The starting design was a 92-residue helical minibinder modelled against a PRC-barrel domain-containing protein from Rhodobacterales. It sat with its first two helices across a largely acidic surface of strands and loops. All structures and outcomes described here were computed, and none comes from a binding assay.

Target sequence: MKKLMIAAMFAPLAGMAFAQTADISSYTELDDVRVIGSDGQRIGEIEEVLIDSTGMPAALVVEVEDGFLDLGDKEVVITMDALTWENGHYTTTMTPDEMNALPVWDD

Starting design: SESFRVRLKWAIRRFLRKQKQFKKKDRKELMRKVAKYIKDNRALFDDEGLKVEAIRALYRWLDENIGKFSPVVQRIARLVMPFLEELAREAQ

Folding the sequences together gives this model.
Amino acid sequence: MKKLMIAAMFAPLAGMAFAQTADISSYTELDDVRVIGSDGQRIGEIEEVLIDSTGMPAALVVEVEDGFLDLGDKEVVITMDALTWENGHYTTTMTPDEMNALPVWDD
Amino acid sequence: SESFRVRLKWAIRRFLRKQKQFKKKDRKELMRKVAKYIKDNRALFDDEGLKVEAIRALYRWLDENIGKFSPVVQRIARLVMPFLEELAREAQ
């Protein structure tokens, strides 16, 4: 259903031809992507991308699994450099102590 | 390796995540109510042979309790209920 409304966006200005030829069939939606700990346990799933003051993606908001460490039911922020993309999900090597110190996303 | 109970909760979370017309706090309020019901009825939701019955019990509980929710949470619940019907159909 959502894919029937592919935003085939046309840039209306001088740069549009260059920007509009990407093959998007290999792209994956970021929300719902799993985040897996080094022990194979699901930490949670991506809820949102955070952008920095220049408009660039910088971090991900992760909705944490119930009962995971002290973080259950919270949303935490993980910077992109703490994540590795593999096999259709993100992994992290953060220790439990590092995970418990992650910022909570409260807005 | 994940239990049905866990898979069901994440299916509902993913569905709610997509309902961007509602504020995150309101979507999470409904999810807290759903998660509490599942936790309070864990024996039913941990029984892999009763998946359809568990989904229908959650549907019924939402229907019976919807009037106690705030107006915005009621609207969210009314979207979740058809989704649960679809899940029950798929689980048969």

Helix 1 of the binder presented Lys9, Arg13, Arg14, Arg17 and Lys18 to target carboxylates, with Trp10 lying against a strand. From helix 2, Lys24 and Lys28 formed further salt bridges. Each variant was built on the best design at that point, termed the parent, and compared with it.

The first variant changed Arg14 to Ile in helix 1. The arginine had rested against target Asp32 and formed a salt bridge with Glu45, while lying near the like charges of target Arg34 and Arg42. Should the binder carry this substitution, its affinity was predicted to fall, and the parent was kept. The variant could not be placed reliably on the target. The salt bridge and the long side chain were probably worth more than any relief from charge repulsion.

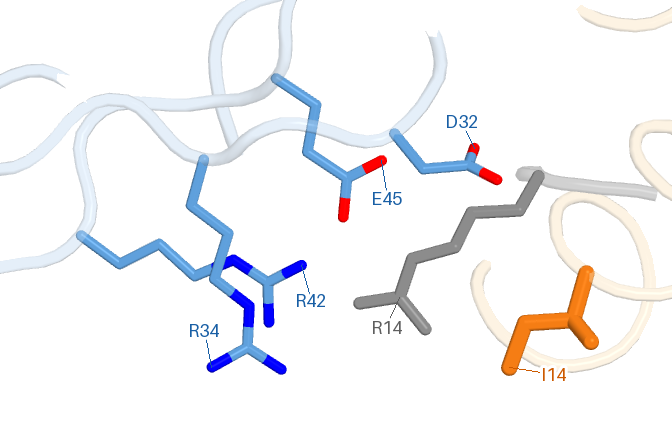
Arg14 to Ile beside target Asp32, Arg34, Arg42 and Glu45, with the old side chain in gray, the new one in orange and target residues in blue. The close-ups each come from a single predicted structure, whose polar contacts are dashed; the text follows the consensus of the predictions, so the two can differ.

The next substitution was Trp10 to Arg, also in helix 1. The tryptophan had lain against target Arg42, Gly44, Glu45, Glu63 and Glu65, and had hydrogen bonded to Glu65. The change left a weaker predicted binder and was discarded. No dependable binding mode emerged. A glycine exposes a flat stretch of backbone that a broad ring can cover, and a flexible arginine presumably did this poorly, while also bringing positive charge close to target Arg42.

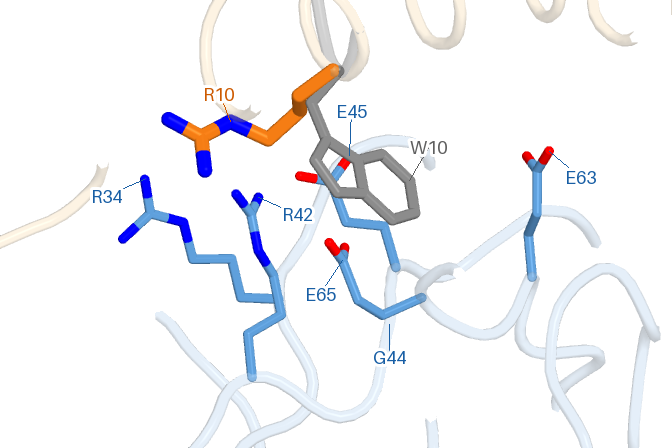
Trp10 to Arg, overlaid on the parent's pose, with target Arg42, Gly44, Glu45, Glu63 and Glu65.

In helix 2, binder Arg32, which had no persistent contact with the target, was changed to Tyr. For this variant, the predicted affinity improved, and it became the parent. The tyrosine packed against Leu71 in a target loop. Elsewhere, binder Arg13 gained packing and a salt bridge with target Asp73, while the salt bridge from binder Glu2 to target Arg34 and the hydrogen bond from Trp10 to target Glu65 disappeared. The ring probably helped by covering an exposed leucine, adding a hydrophobic contact to a mostly charged interface.

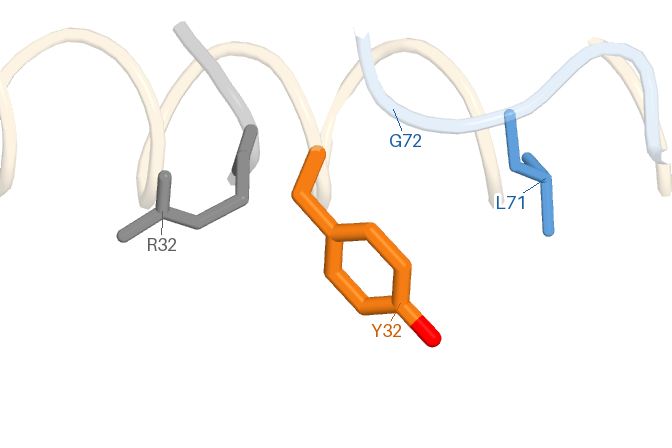
Binder Arg32 to Tyr beside target Leu71 and Gly72.

Lys28 to His in helix 2 was then combined with Glu85 to Ala in helix 4. The lysine had formed salt bridges with target Glu63 and Glu75, whereas the glutamate had no regular partner on the target. Relative to the parent, the pair was predicted to bind better, and both substitutions were carried forward. His28 packed against target Asp73 and Lys74 and hydrogen bonded to Glu75 and the backbone of Asp73, while Ala85 stayed out of the interface. Binder Lys20 and Arg27 gained salt bridges with target Glu47, and Lys24 gained a backbone hydrogen bond with target Asp107. A compact polar ring may have suited this strand, but removing a negative charge could also have helped against an acidic target, and the two effects were not separated.

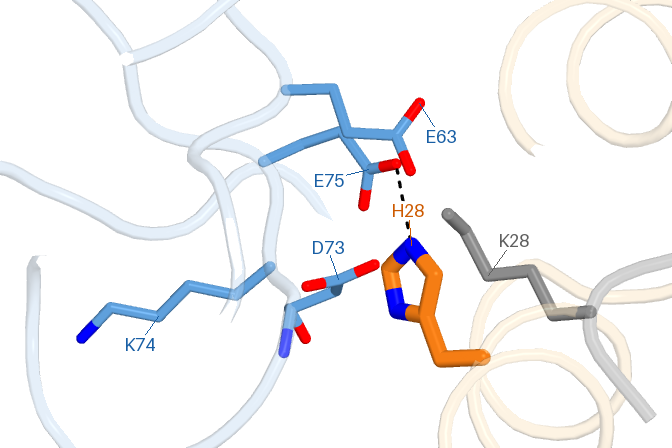
Lys28 to His among target Glu63, Asp73, Lys74 and Glu75.

The following variant changed Lys18 to Arg in helix 1, where the lysine had formed a salt bridge with target Asp32. With this substitution, affinity was expected to rise, and the variant became the parent. Arg18 kept the same salt bridge, and in helix 2 both Tyr32, whose contact had lapsed in the preceding model, and Lys39 packed against target Leu71. A guanidinium group can hold a carboxylate through paired hydrogen bonds and may have steadied the pose, although the local contacts alone did not explain the gain.

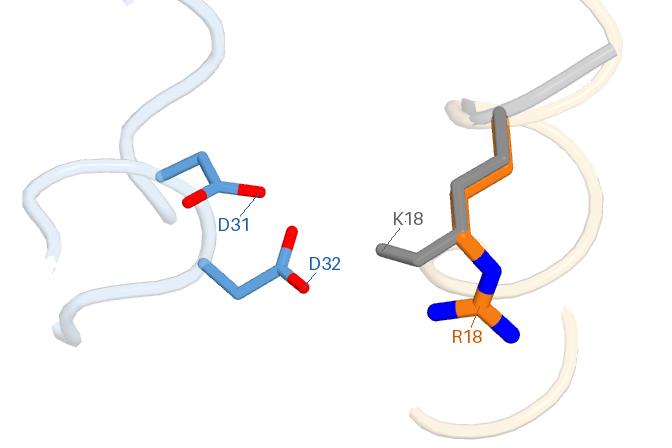
Lys18 to Arg beside target Asp31 and Asp32.

Arg13 of helix 1 was next changed to Ala. It had packed against target Glu63, Glu65 and Asp73, with salt bridges to the latter two. The substitution left a much weaker predicted binder and was not retained. The model no longer settled on a reliable pose. Alanine has neither the charge nor the reach to span this acidic cluster, which probably cost the helix an anchor.

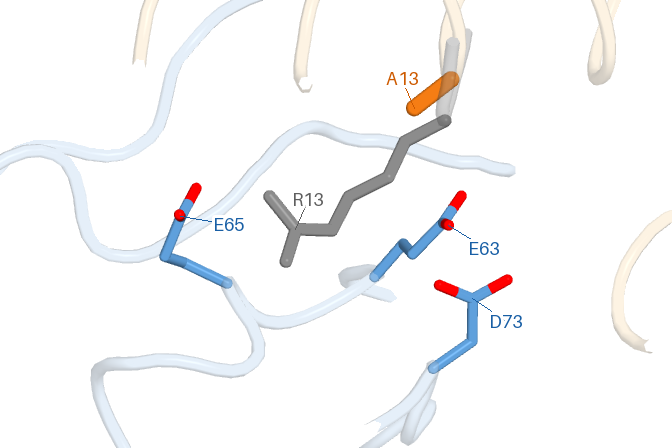
Arg13 to Ala facing target Glu63, Glu65 and Asp73.

One helical turn along, Arg17 was changed to Lys. The arginine had formed salt bridges with target Asp32, Glu45 and Glu63 and had rested on Glu45 and Glu47. For this variant, the computed affinity declined sharply, and the parent stood. Its position on the target was uncertain. Because the charge was preserved, the loss suggested a need for the broad guanidinium group, which can engage several carboxylates at once more readily than the amine of lysine.

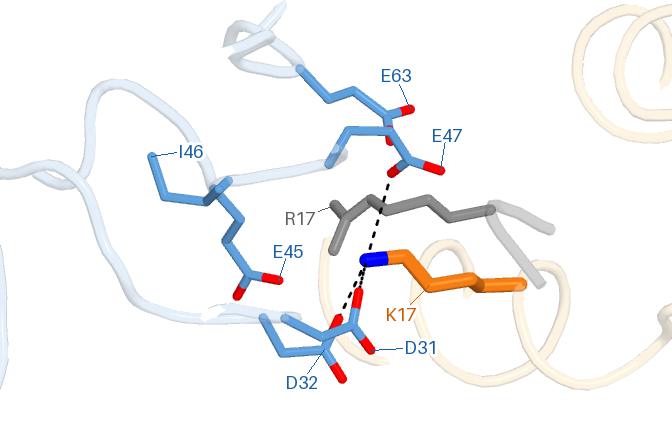
Arg17 to Lys among target Asp32, Glu45, Glu47 and Glu63.

Another variant changed Arg17 to Leu, placing a nonpolar side chain where the arginine had linked target Asp32, Glu45 and Glu63. Against the parent, it was predicted to bind far worse and was dropped. No well-defined complex was obtained. Leucine could offer some packing, but would probably leave the surrounding carboxylates partly shielded from water and without a counter-charge.

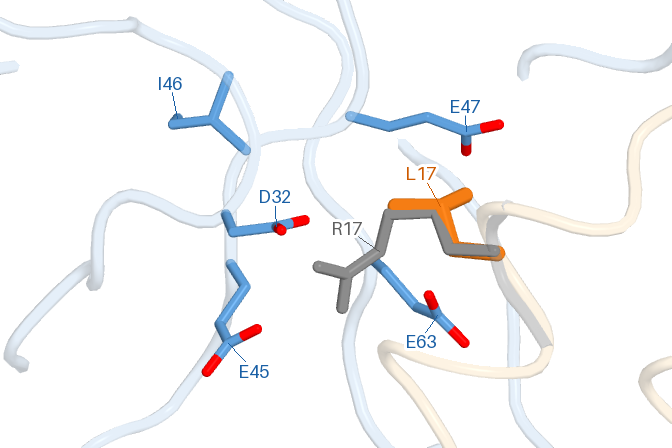
Arg17 to Leu, overlaid on the parent's pose, with target Asp32, Glu45, Glu47 and Glu63.

Arg13 to Asp was then paired with Arg18 to Gln. Arg13 had formed salt bridges with target Glu65 and Asp73, and Arg18 with target Asp32. With both substitutions, affinity was predicted to fall steeply, and neither was kept. The variant lacked a trustworthy pose. An aspartate facing an acidic cluster would be repelled, and glutamine cannot form a salt bridge. The earlier alanine variant suggested that losing Arg13 could have been enough, so the effect of Gln18 remained unknown.

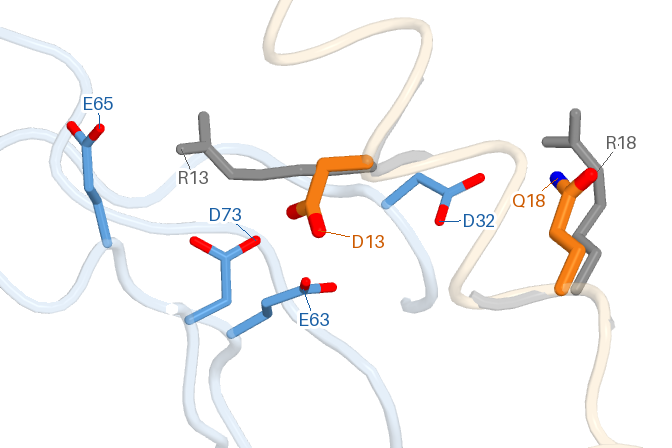
Arg13 to Asp and Arg18 to Gln, overlaid on the parent's pose, with target Asp32, Glu63, Glu65 and Asp73.

Trp10 was next changed to Tyr. In this parent, the indole lay along target Arg42, Ile43, Gly44 and Glu45. The substitution left a far weaker binder in the prediction and was set aside. It could not be docked with confidence. Taken with the arginine variant, this suggested that the size and shape of the fused rings mattered, and that a smaller aromatic group covered the strand inadequately.

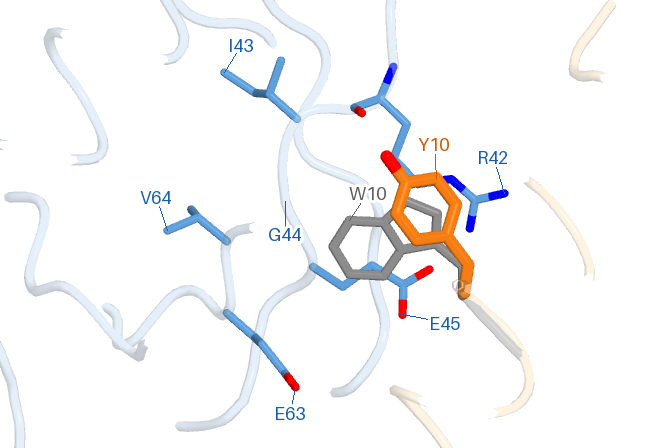
Trp10 to Tyr, overlaid on the parent's pose, with target Arg42, Ile43, Gly44 and Glu45.

In helix 2, Arg27 to Lys was combined with Tyr32 to His. Arg27 had formed a salt bridge with target Glu47, and Tyr32 had packed against target Leu71. For this variant, the predicted affinity dropped substantially, and the parent was retained. Lys27 found no lasting partner, and His32 only grazed target Asp73. Binder Lys39 lost target Leu71 and Lys9 lost target Glu65, while new contacts, including a salt bridge from Arg13 to target Asp66, evidently did not compensate. Uncovering the leucine was a plausible cause, but the lost Arg27 salt bridge may have contributed.

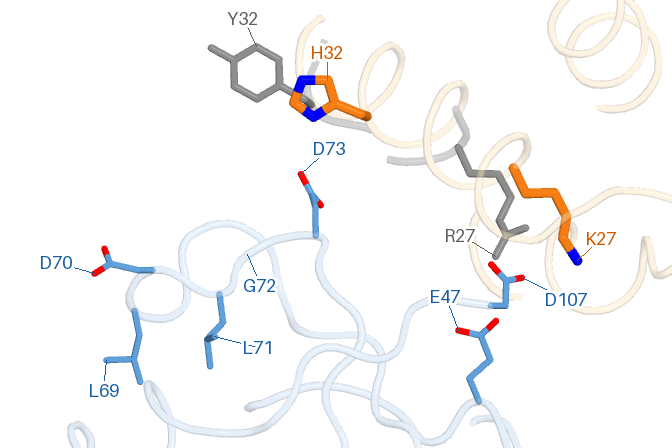
Arg27 to Lys and Tyr32 to His near target Glu47, Leu71 and Asp73.

A single substitution, Tyr32 to Arg, then put the starting residue back in place of the ring that had covered target Leu71. Compared with the parent, the variant was computed to bind far worse and was rejected. The arginine lay against target Asp73 instead, while binder Arg13 lost its packing on Asp73 and His28 lost its packing on Asp73 and Lys74. Binder Lys24 gained salt bridges with target Glu48 and Glu75. This isolated the importance of Tyr32 and suggested that hydrophobic contact with the loop was worth more here than another positive charge.

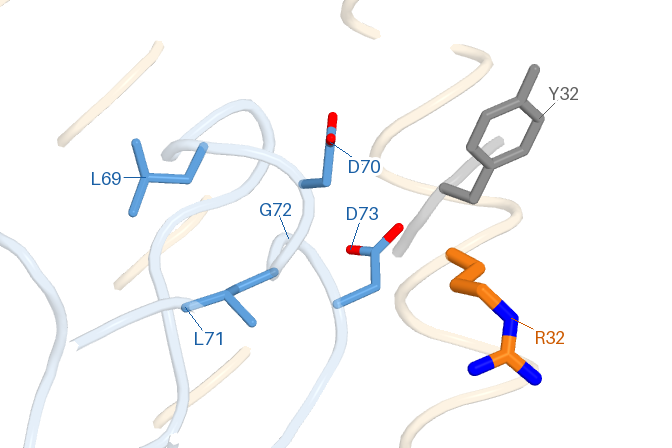
Binder Tyr32 to Arg beside target Leu71, Gly72 and Asp73.

Arg13 was then changed to Lys, at the site where it had lain across target Glu63, Glu65 and Asp73. With lysine there, affinity was expected to fall markedly, and the parent was unchanged. No reliable placement was found. As at position 17, charge alone appeared insufficient, probably because lysine lacks the flat group and multiple hydrogen bond donors that let arginine bridge separate carboxylates.

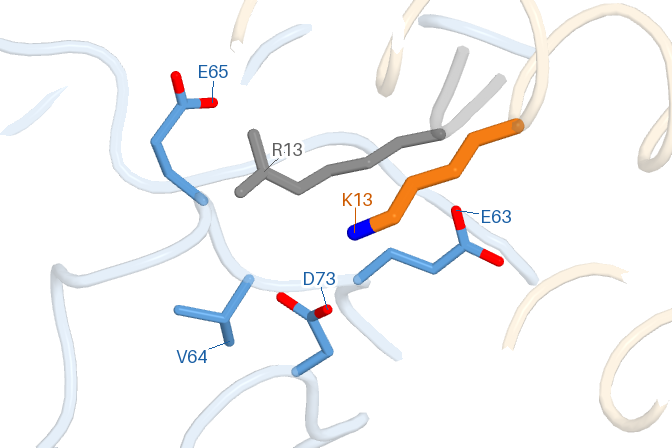
Arg13 to Lys facing target Glu63, Glu65 and Asp73.

Arg13 to Gln was next combined with Arg14 to Trp. The former arginine had paired with target Glu65 and Asp73, and the latter had paired with target Glu45 and rested on Asp32. The two substitutions left a much weaker predicted binder and were discarded. The binding mode was unresolved. Both removed charge from the face of helix 1 that met the acidic strands, but given the sensitivity of position 13, no separate effect could be assigned to the tryptophan.

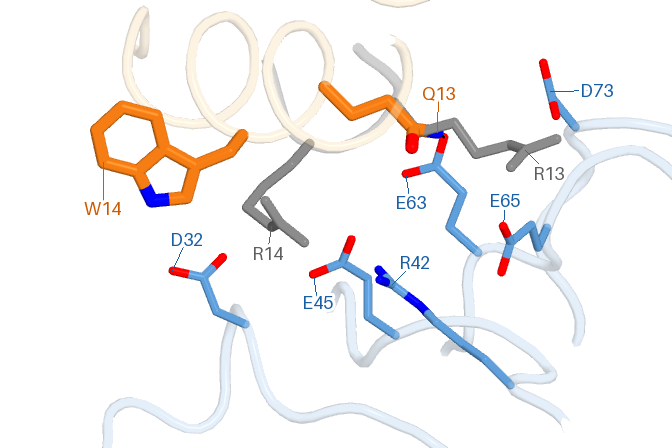
Arg13 to Gln and Arg14 to Trp near target Asp32, Arg42, Glu45, Glu65 and Asp73.

A further variant changed Arg17 to Ile, replacing the partner of target Asp32, Glu45 and Glu63 with a short, branched side chain. Its modelled affinity declined greatly, and the parent was kept. The variant had no convincing pose. Together with the lysine and leucine variants, it suggested that this site needed the charge and hydrogen bonding geometry of arginine in combination.

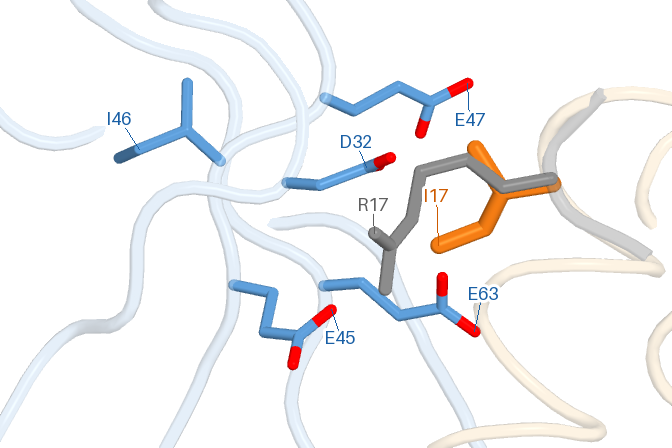
Arg17 to Ile, overlaid on the parent's pose, with target Asp32, Glu45, Glu47 and Glu63.

Farther along helix 2, Lys39, which had packed against target Leu71, was changed to Phe. Relative to the parent, this variant was predicted to bind better, and the substitution was retained. The phenylalanine packed against target Leu69, while binder His28 lost its contact with target Lys74. The ring probably extended the hydrophobic contact along the loop, suiting a leucine better than a side chain with a charged tip.

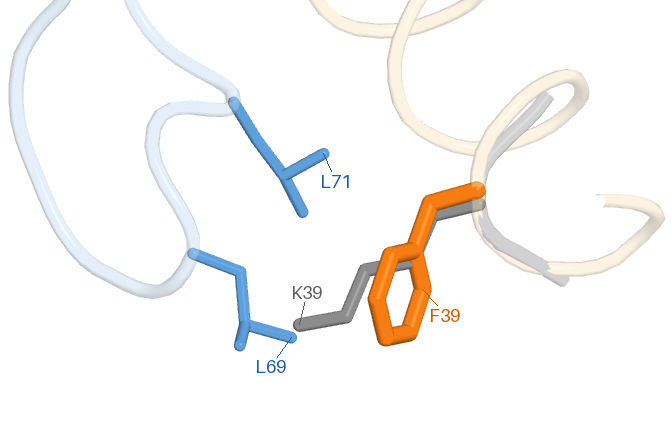
Lys39 to Phe beside target Leu69 and Leu71.

That variant was the best design overall. It carried Lys18 to Arg, Lys28 to His, Arg32 to Tyr, Lys39 to Phe and Glu85 to Ala, had a confidently modelled interface, and was predicted to bind far better than the starting design.

Final design: SESFRVRLKWAIRRFLRRQKQFKKKDRHELMYKVAKYIFDNRALFDDEGLKVEAIRALYRWLDENIGKFSPVVQRIARLVMPFLAELAREAQ

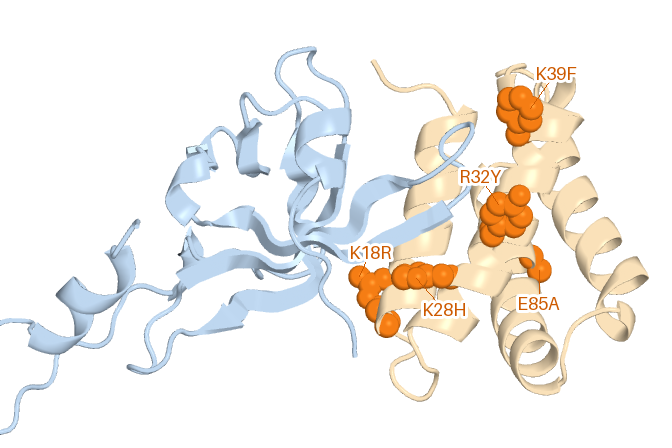
The whole final complex, with the target in pale blue, the binder in pale orange and the side chains that differ from the start as orange spheres.

The predictions favored a binder that met the acidic strands with arginines and the neighbouring leucine loop with aromatic rings. On helix 1, the interface rested on Arg13 against target Glu63, Glu65 and Asp73, on Arg17 against target Asp32, Glu45 and Glu63, and on the broad indole of Trp10 over target Arg42, Gly44 and Glu45. Arginine was also preferred to isoleucine at position 14 and to lysine at position 18, both beside target Asp32. On helix 2, the predictions favored Tyr32 against target Leu71, which binder Ala35 and Lys36 also touched, and Phe39 against target Leu69. His28 fitted beside target Asp73 and Glu75, although its benefit was never separated from that of Ala85. The changes to avoid, by these predictions, were replacing Arg13 or Arg17, even with lysine, exchanging Trp10 for a smaller or charged side chain, and putting positively charged residues in place of the rings facing the leucines.